# Minibinder variants against Photorhabdus UPF0225 protein plu2503

The target was UPF0225 protein plu2503 from Photorhabdus laumondii subsp. laumondii.

Target sequence: MTELCPCGSGIDFADCCSPYLQNIKFAQTAESLMRSRYSAYVKHNADYLITSWHPDCQAEKWRLDIEQSFIVTQWLGLNVITTEKGENDNEAYVEFSACFLDQKSQDKQLIHERSRFLRIDQHWYYIDGVKPIDGIKPQIGRNSPCPCGSGKKYKKCCG

Starting binder sequence: QSLSAILTHVLFSGRKLTDAEEKRAKALVREEIARLGDSDKAARRLRREYGNLLYEVFLKVRKEQ

Here is the predicted structure of the unmutated complex.
Amino acid sequence: MTELCPCGSGIDFADCCSPYLQNIKFAQTAESLMRSRYSAYVKHNADYLITSWHPDCQAEKWRLDIEQSFIVTQWLGLNVITTEKGENDNEAYVEFSACFLDQKSQDKQLIHERSRFLRIDQHWYYIDGVKPIDGIKPQIGRNSPCPCGSGKKYKKCCG
Amino acid sequence: QSLSAILTHVLFSGRKLTDAEEKRAKALVREEIARLGDSDKAARRLRREYGNLLYEVFLKVRKEQ
């Protein structure tokens, strides 16, 4: 049986993010890097997260923190909202919402932000999250589909 | 908001704790110290369960006491 990719693309994991996580392929867009990094959180792949972080971020120092987050977090979905080119072809932004269940409290959590990416020597790297363009997140209607991809209304799921 | 939720938000977003998050994390750390009745035991548990980022919050709490 095939497993759909956790990144929410609608494509089987084996044909979507798995080749990136195995270092068989390298993400050619900021969006594909964002999706593969989300899948790495779901699949508990700390090495992929650390190596895909921009080198200046020195993410290796957070390896234990990353691994601990895998234990306390159940990811519920990712919705890529838009992508934007930065000042040149080697800078890009991805706006998204992602939802997770906090295993300790059983509360659902929503992340809505705009992630920065840079391309160096044909490889995309993640930098950090910033506020959405207008300084406020897109309004998620209480009756709108939940950004986690559950198919439930927002107020009945992650709201 | 729990310490585990703060950890996940900060790591996923690749950022530092906000002032609100740090204030909340310090309060939760103080509660854990009180619950265990042993600051050294709380330190070991927090580092094991949450890694270095939240352990640094514990160190700030200890210095404030």

Nothing was measured in the lab: the structures and the effect of each change all came from computational prediction.

Mutant 1. The substitution L53I was made in binder helix 4, where the leucine's backbone hydrogen-bonded to target D65. The modelled interaction got stronger, and L53I was carried forward. Isoleucine kept that bond and also packed against target W62 and D65, although binder L7 and L11 gave up some contacts. Branching closer to the backbone probably placed its nonpolar surface better against this target helix.

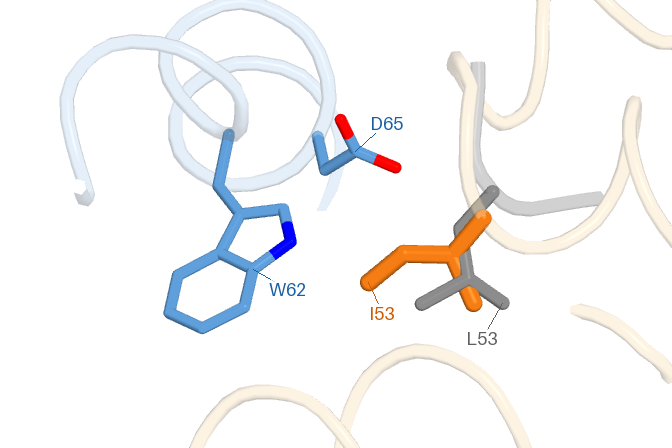
L53I beside target W62 and D65, with the old side chain in gray, the new one in orange and target residues in blue. Only one of the repeated predictions is pictured each time, with dashes for its possible hydrogen bonds; the text follows the consensus of the predictions, so the two can differ.

Mutant 2. S2T in the binder's N-terminal loop was paired with L11I in helix 1. S2 had hydrogen-bonded to target D102, and L11 had rested against target W62, D65 and I66. The pair scored above the best design so far, and both were kept. T2 preserved the bond, while I11 added packing and a backbone hydrogen bond with target Y41. Binder L7 also settled against target D65, Q68 and S69. Helix 1 may have seated better, though neither substitution was tested alone.

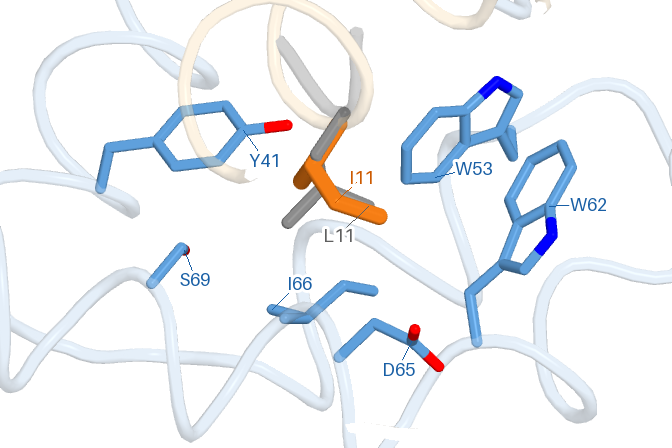
L11I among target Y41, W53, W62, D65, I66 and S69.

Mutant 3. N52Y replaced an asparagine in binder helix 4 whose backbone hydrogen-bonded to target D65. It was predicted to destabilize the complex and was dropped. Tyrosine made the same bond but found no steady partner for its ring, and binder L7 lost touch with target S69. These small changes did not clearly explain the result.

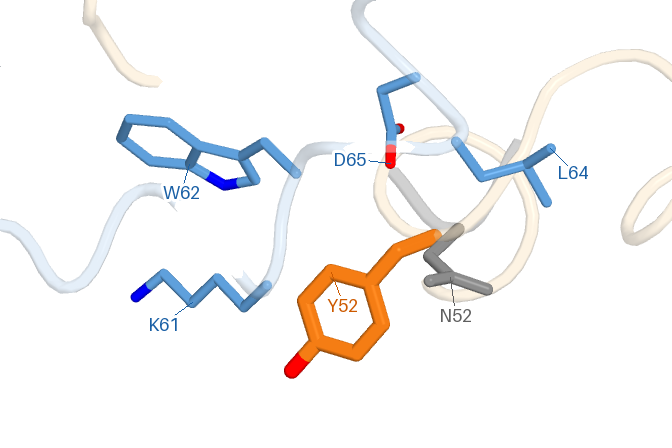
N52Y near target K61, W62, L64 and D65.

Mutant 4. A5I enlarged a residue in binder helix 1 that lay against target D102 and Q109. The mutant scored about level with the best design so far, so alanine stayed. Isoleucine touched the same partners, and binder Y50 came to rest on target K104. There seemed to be room for a larger aliphatic group, but little to gain from one beside these polar residues.

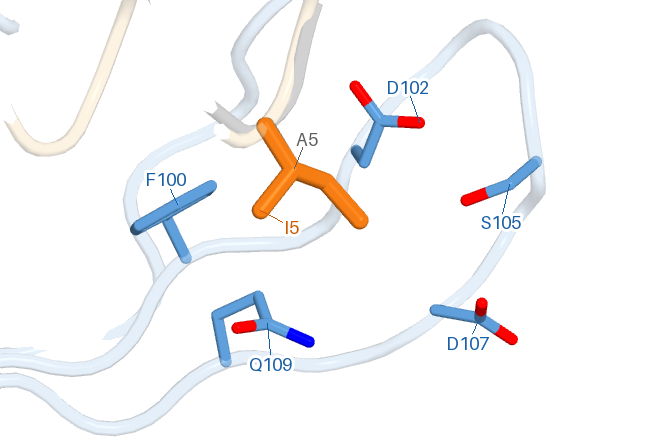
A5I with target F100, D102, S105, D107 and Q109.

Mutant 5. In binder helix 3, Y50S replaced a tyrosine that only grazed target D65, Q68 and K104. The modelled interaction got weaker, and Y50 was retained. Serine still brushed D65 and Q68, but binder L7 came away from target D65 and S69, and binder I53 from target W62. The ring may have supported those neighbours despite making little contact itself.

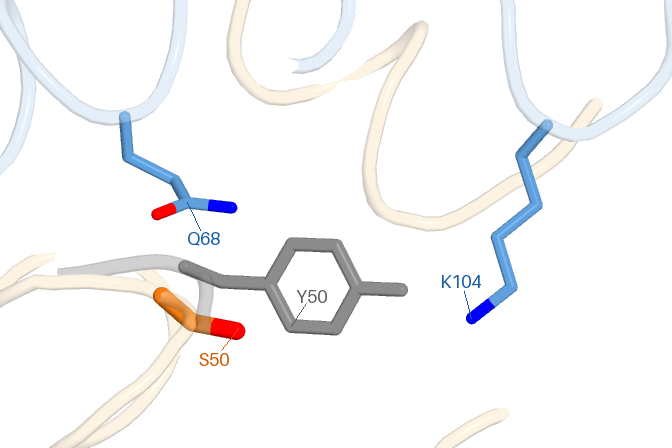
Y50S near target Q68 and K104.

Mutant 6. A5Y put an aromatic ring in binder helix 1, where alanine met target D102 and Q109. It scored below the best design so far and was set aside. Tyrosine touched only Q109, and the hydrogen bonds from binder S4 to target D102 and from binder H9 to target Q109 disappeared. Since isoleucine had been tolerated, the ring probably exceeded the available space.

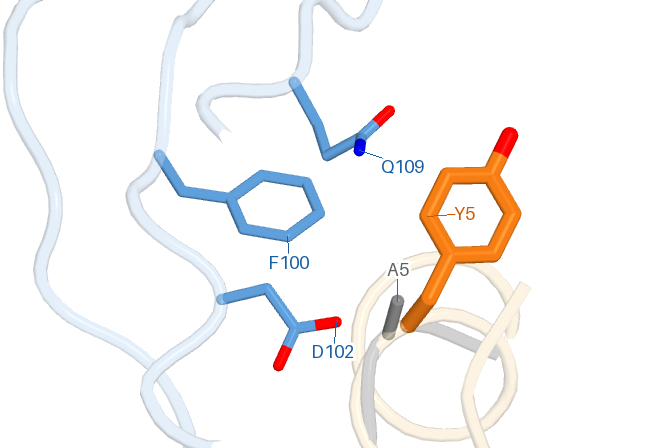
A5Y beside target F100, D102 and Q109.

Mutant 7. I53R introduced a positive charge in binder helix 4, where isoleucine packed against target W62 and D65. The substitution was predicted to destabilize the complex, so I53 stayed. Arginine kept the W62 contact and the backbone bond to D65, but neither packed against D65 nor formed a salt bridge with it. Binder I11 lost its packing with target Y41 and W62, and new contacts near target P132 and D134 did not compensate. A compact nonpolar side chain appeared to fit this site better.

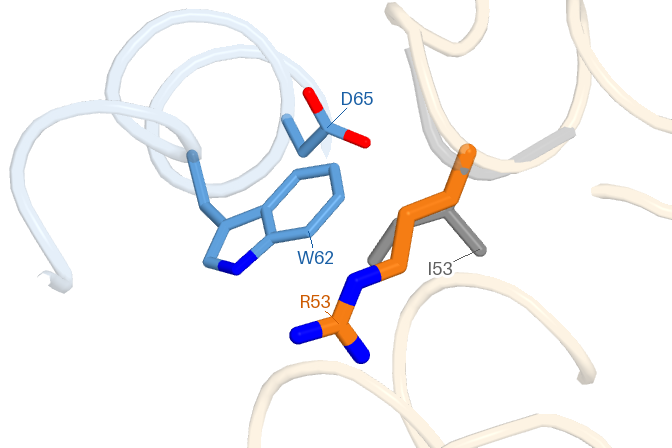
I53R beside target W62 and D65.

Mutant 8. H9Y and V10F were made together in binder helix 1. H9 had leaned on target F100 and hydrogen-bonded to target Q109, whereas V10 had no lasting target contact. The modelled interaction got much weaker, and neither was kept. Y9 held the histidine's partners and also reached target I111 and the L110 backbone, while F10 met target W62. However, binder S4 and A5 lost their contacts with target D102. Adjacent large rings may have displaced the start of the helix, but their separate effects were unknown.

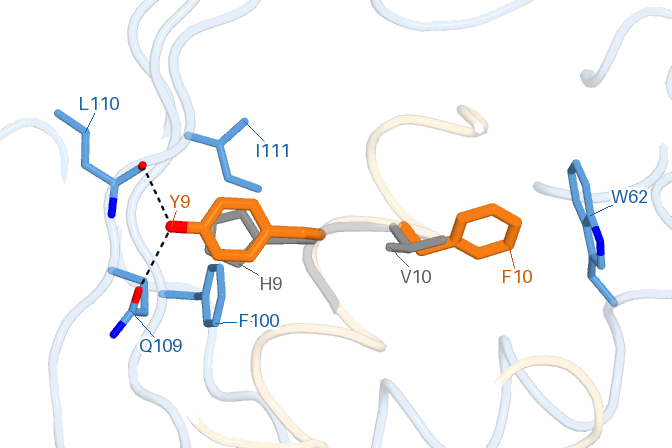
H9Y and V10F with target W62, F100, Q109, L110 and I111.

Mutant 9. K23R, L46I and K63A fell in binder helices 2, 3 and 4, respectively, all at positions without persistent target contact. The mutant scored slightly above the best design so far, and all three were carried forward. The new residues made no steady contact either, so the interface did not explain the small gain. An effect on the binder's own fold was possible.

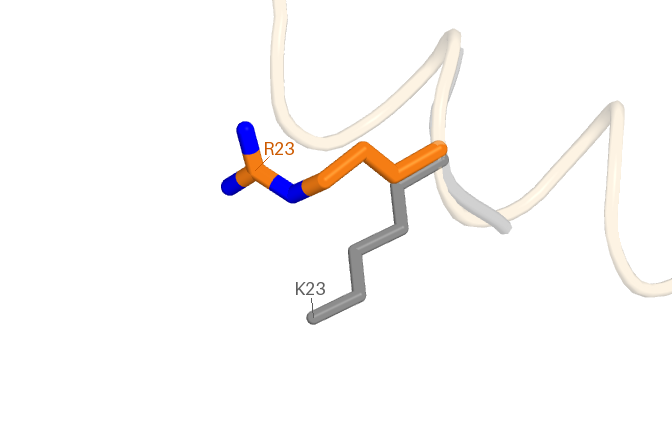
K23R, with no target residue close enough to be drawn.

Mutant 10. T2L in the binder's N-terminal loop was combined with L7Q in helix 1. T2 had hydrogen-bonded to target D102, and L7 had lain along target D65, Q68 and S69. The pair was predicted to destabilize the complex strongly and was discarded. L2 touched target K104 and S105 instead, Q7 traded the leucine's packing for a hydrogen bond to D65, and binder I11 parted from target Y41. Loss of the hydroxyl at position 2, of the nonpolar surface at position 7, or of both could have been responsible.

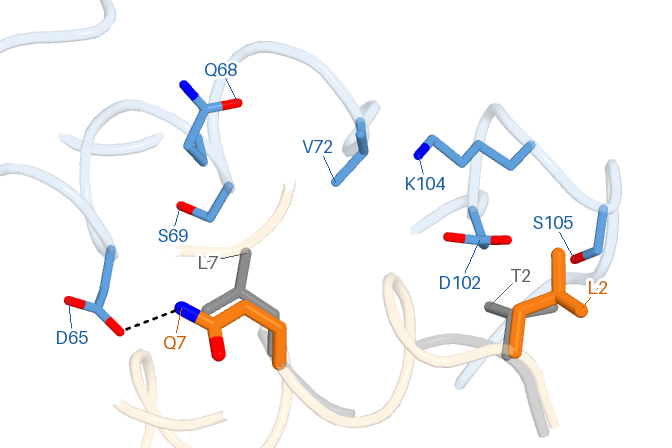
T2L and L7Q with target D65, Q68, S69, D102, K104 and S105.

Mutant 11. T8V exchanged a hydroxyl for a methyl group in binder helix 1, where threonine hydrogen-bonded to target T73 and nestled against T73, W75 and F100. The modelled interaction was essentially unchanged, and T8 stayed. Valine lost the bond, but kept the packing and added target S69. The small branched shape thus seemed to matter more than the hydroxyl.

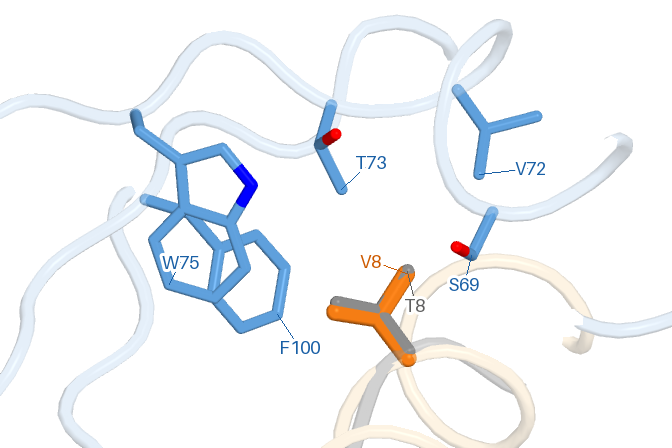
T8V among target S69, V72, T73, W75 and F100.

Mutant 12. F12I in binder helix 1 came with G14N in the following loop. F12 had sat among target M34, Y38, Y41, W75, F96 and I111, its backbone bonded to Y126, while G14 only skimmed target W53 and Y126 through D128. The mutant scored about the same as the best design so far and was not adopted. I12 kept the backbone bond but no longer reached M34, Y38 or F96. N14 packed against target W53 and D128 and hydrogen-bonded to the I127 backbone. Gains in the loop may have offset a less well filled pocket, though neither substitution was tried alone.

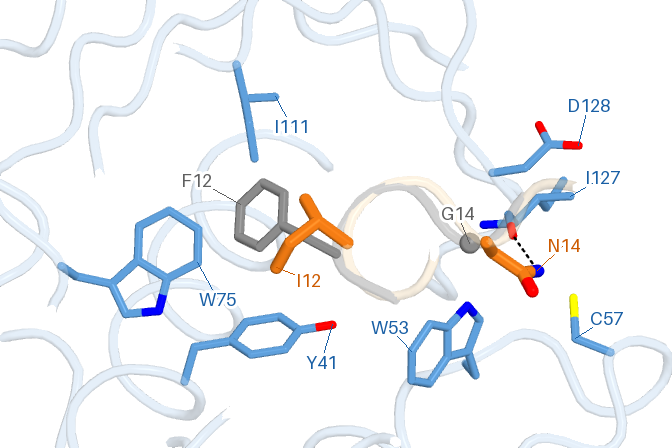
F12I and G14N with target Y41, W53, W75, I111, I127 and D128.

Mutant 13. H9M, E32A and R48E changed binder helices 1, 2 and 3, respectively. H9 had contacted target F100 and Q109, E32 had no regular target partner, and R48 lightly brushed target Q68. The predicted stability of the complex hardly moved, and none was kept. Methionine gave up the hydrogen bond to Q109 but packed against target F100, Q109 and I111, while A32 and E48 added no contacts. A flexible nonpolar chain may have made up for the missing bond.

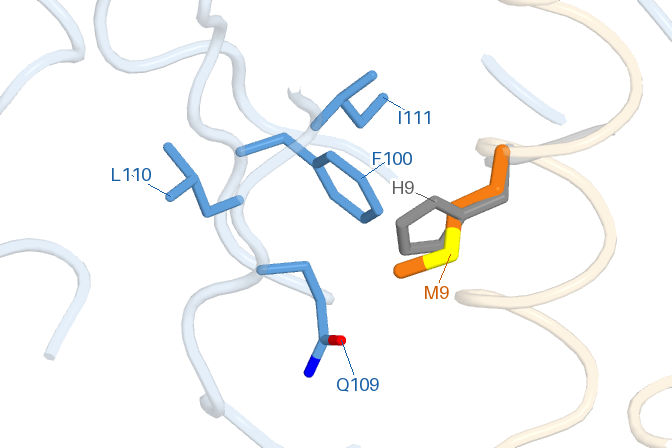
H9M beside target F100, Q109, L110 and I111.

Mutant 14. T8M and S13M in binder helix 1 were joined by I53Y in helix 4. T8 had sat against target T73, W75 and F100, S13 had hydrogen-bonded to target E113, Y126 and G129, and I53 had rested on target W62 and D65. The mutant scored far below the best design so far and was dropped. M8 additionally reached target Y41 and S69 but lost the hydrogen bond to T73. M13 kept the backbone bonds but not the bond to E113, and Y53 no longer packed against D65. Binder A5 and L7 also lost contacts. The combined bulk probably disturbed the fit, although no single substitution could be blamed.

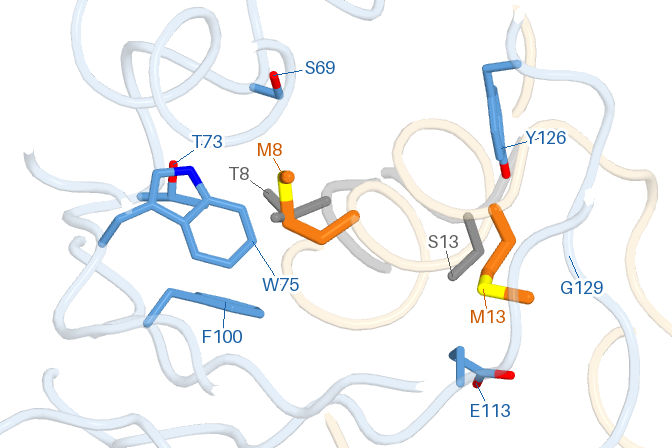
T8M and S13M with target S69, T73, W75, F100, E113, Y126 and G129.

The best design overall was mutant 9, which carried S2T, L11I, K23R, L46I, I53 in place of L53, and K63A. It scored far above the starting binder, and its interface was predicted with confidence.

Final binder sequence: QTLSAILTHVIFSGRKLTDAEERRAKALVREEIARLGDSDKAARRIRREYGNILYEVFLKVRAEQ

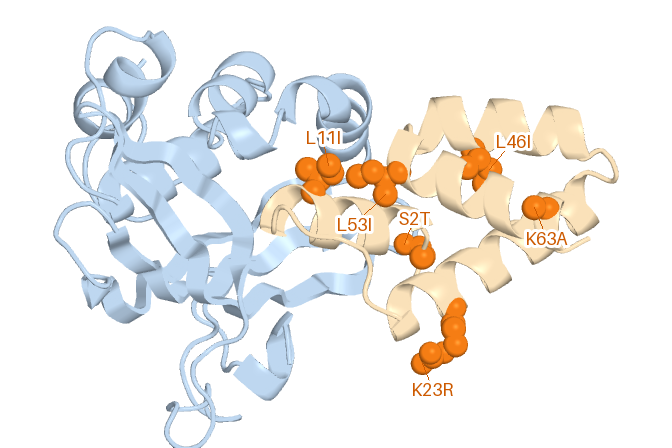
The whole final complex, with the target in pale blue, the binder in pale orange and side chains that differ from the start as orange spheres.

The predictions favored an interface carried by binder helix 1 and supported by helix 4. Its nonpolar face placed L7 along target D65, Q68 and S69, I11 against target Y41, W62 and I66, and F12 in the largely aromatic pocket around target W75. At binder position 53, beside target W62 and D65, isoleucine was favored over leucine and arginine. Small hydroxyl side chains held both ends of helix 1, with T2 and S4 bonding to target D102 and S13 to target E113. Binder position 5 accepted alanine or isoleucine, and position 8 threonine or valine. M9 and the I12/N14 pair were tolerated in the combinations tried.

The predictions disfavored tyrosine at binder position 5 or 52, arginine at 53 and serine in place of Y50. The largest predicted losses came from combinations that placed large rings at 9 and 10, enlarged 8, 13 and 53 together, or made position 2 nonpolar while making position 7 polar.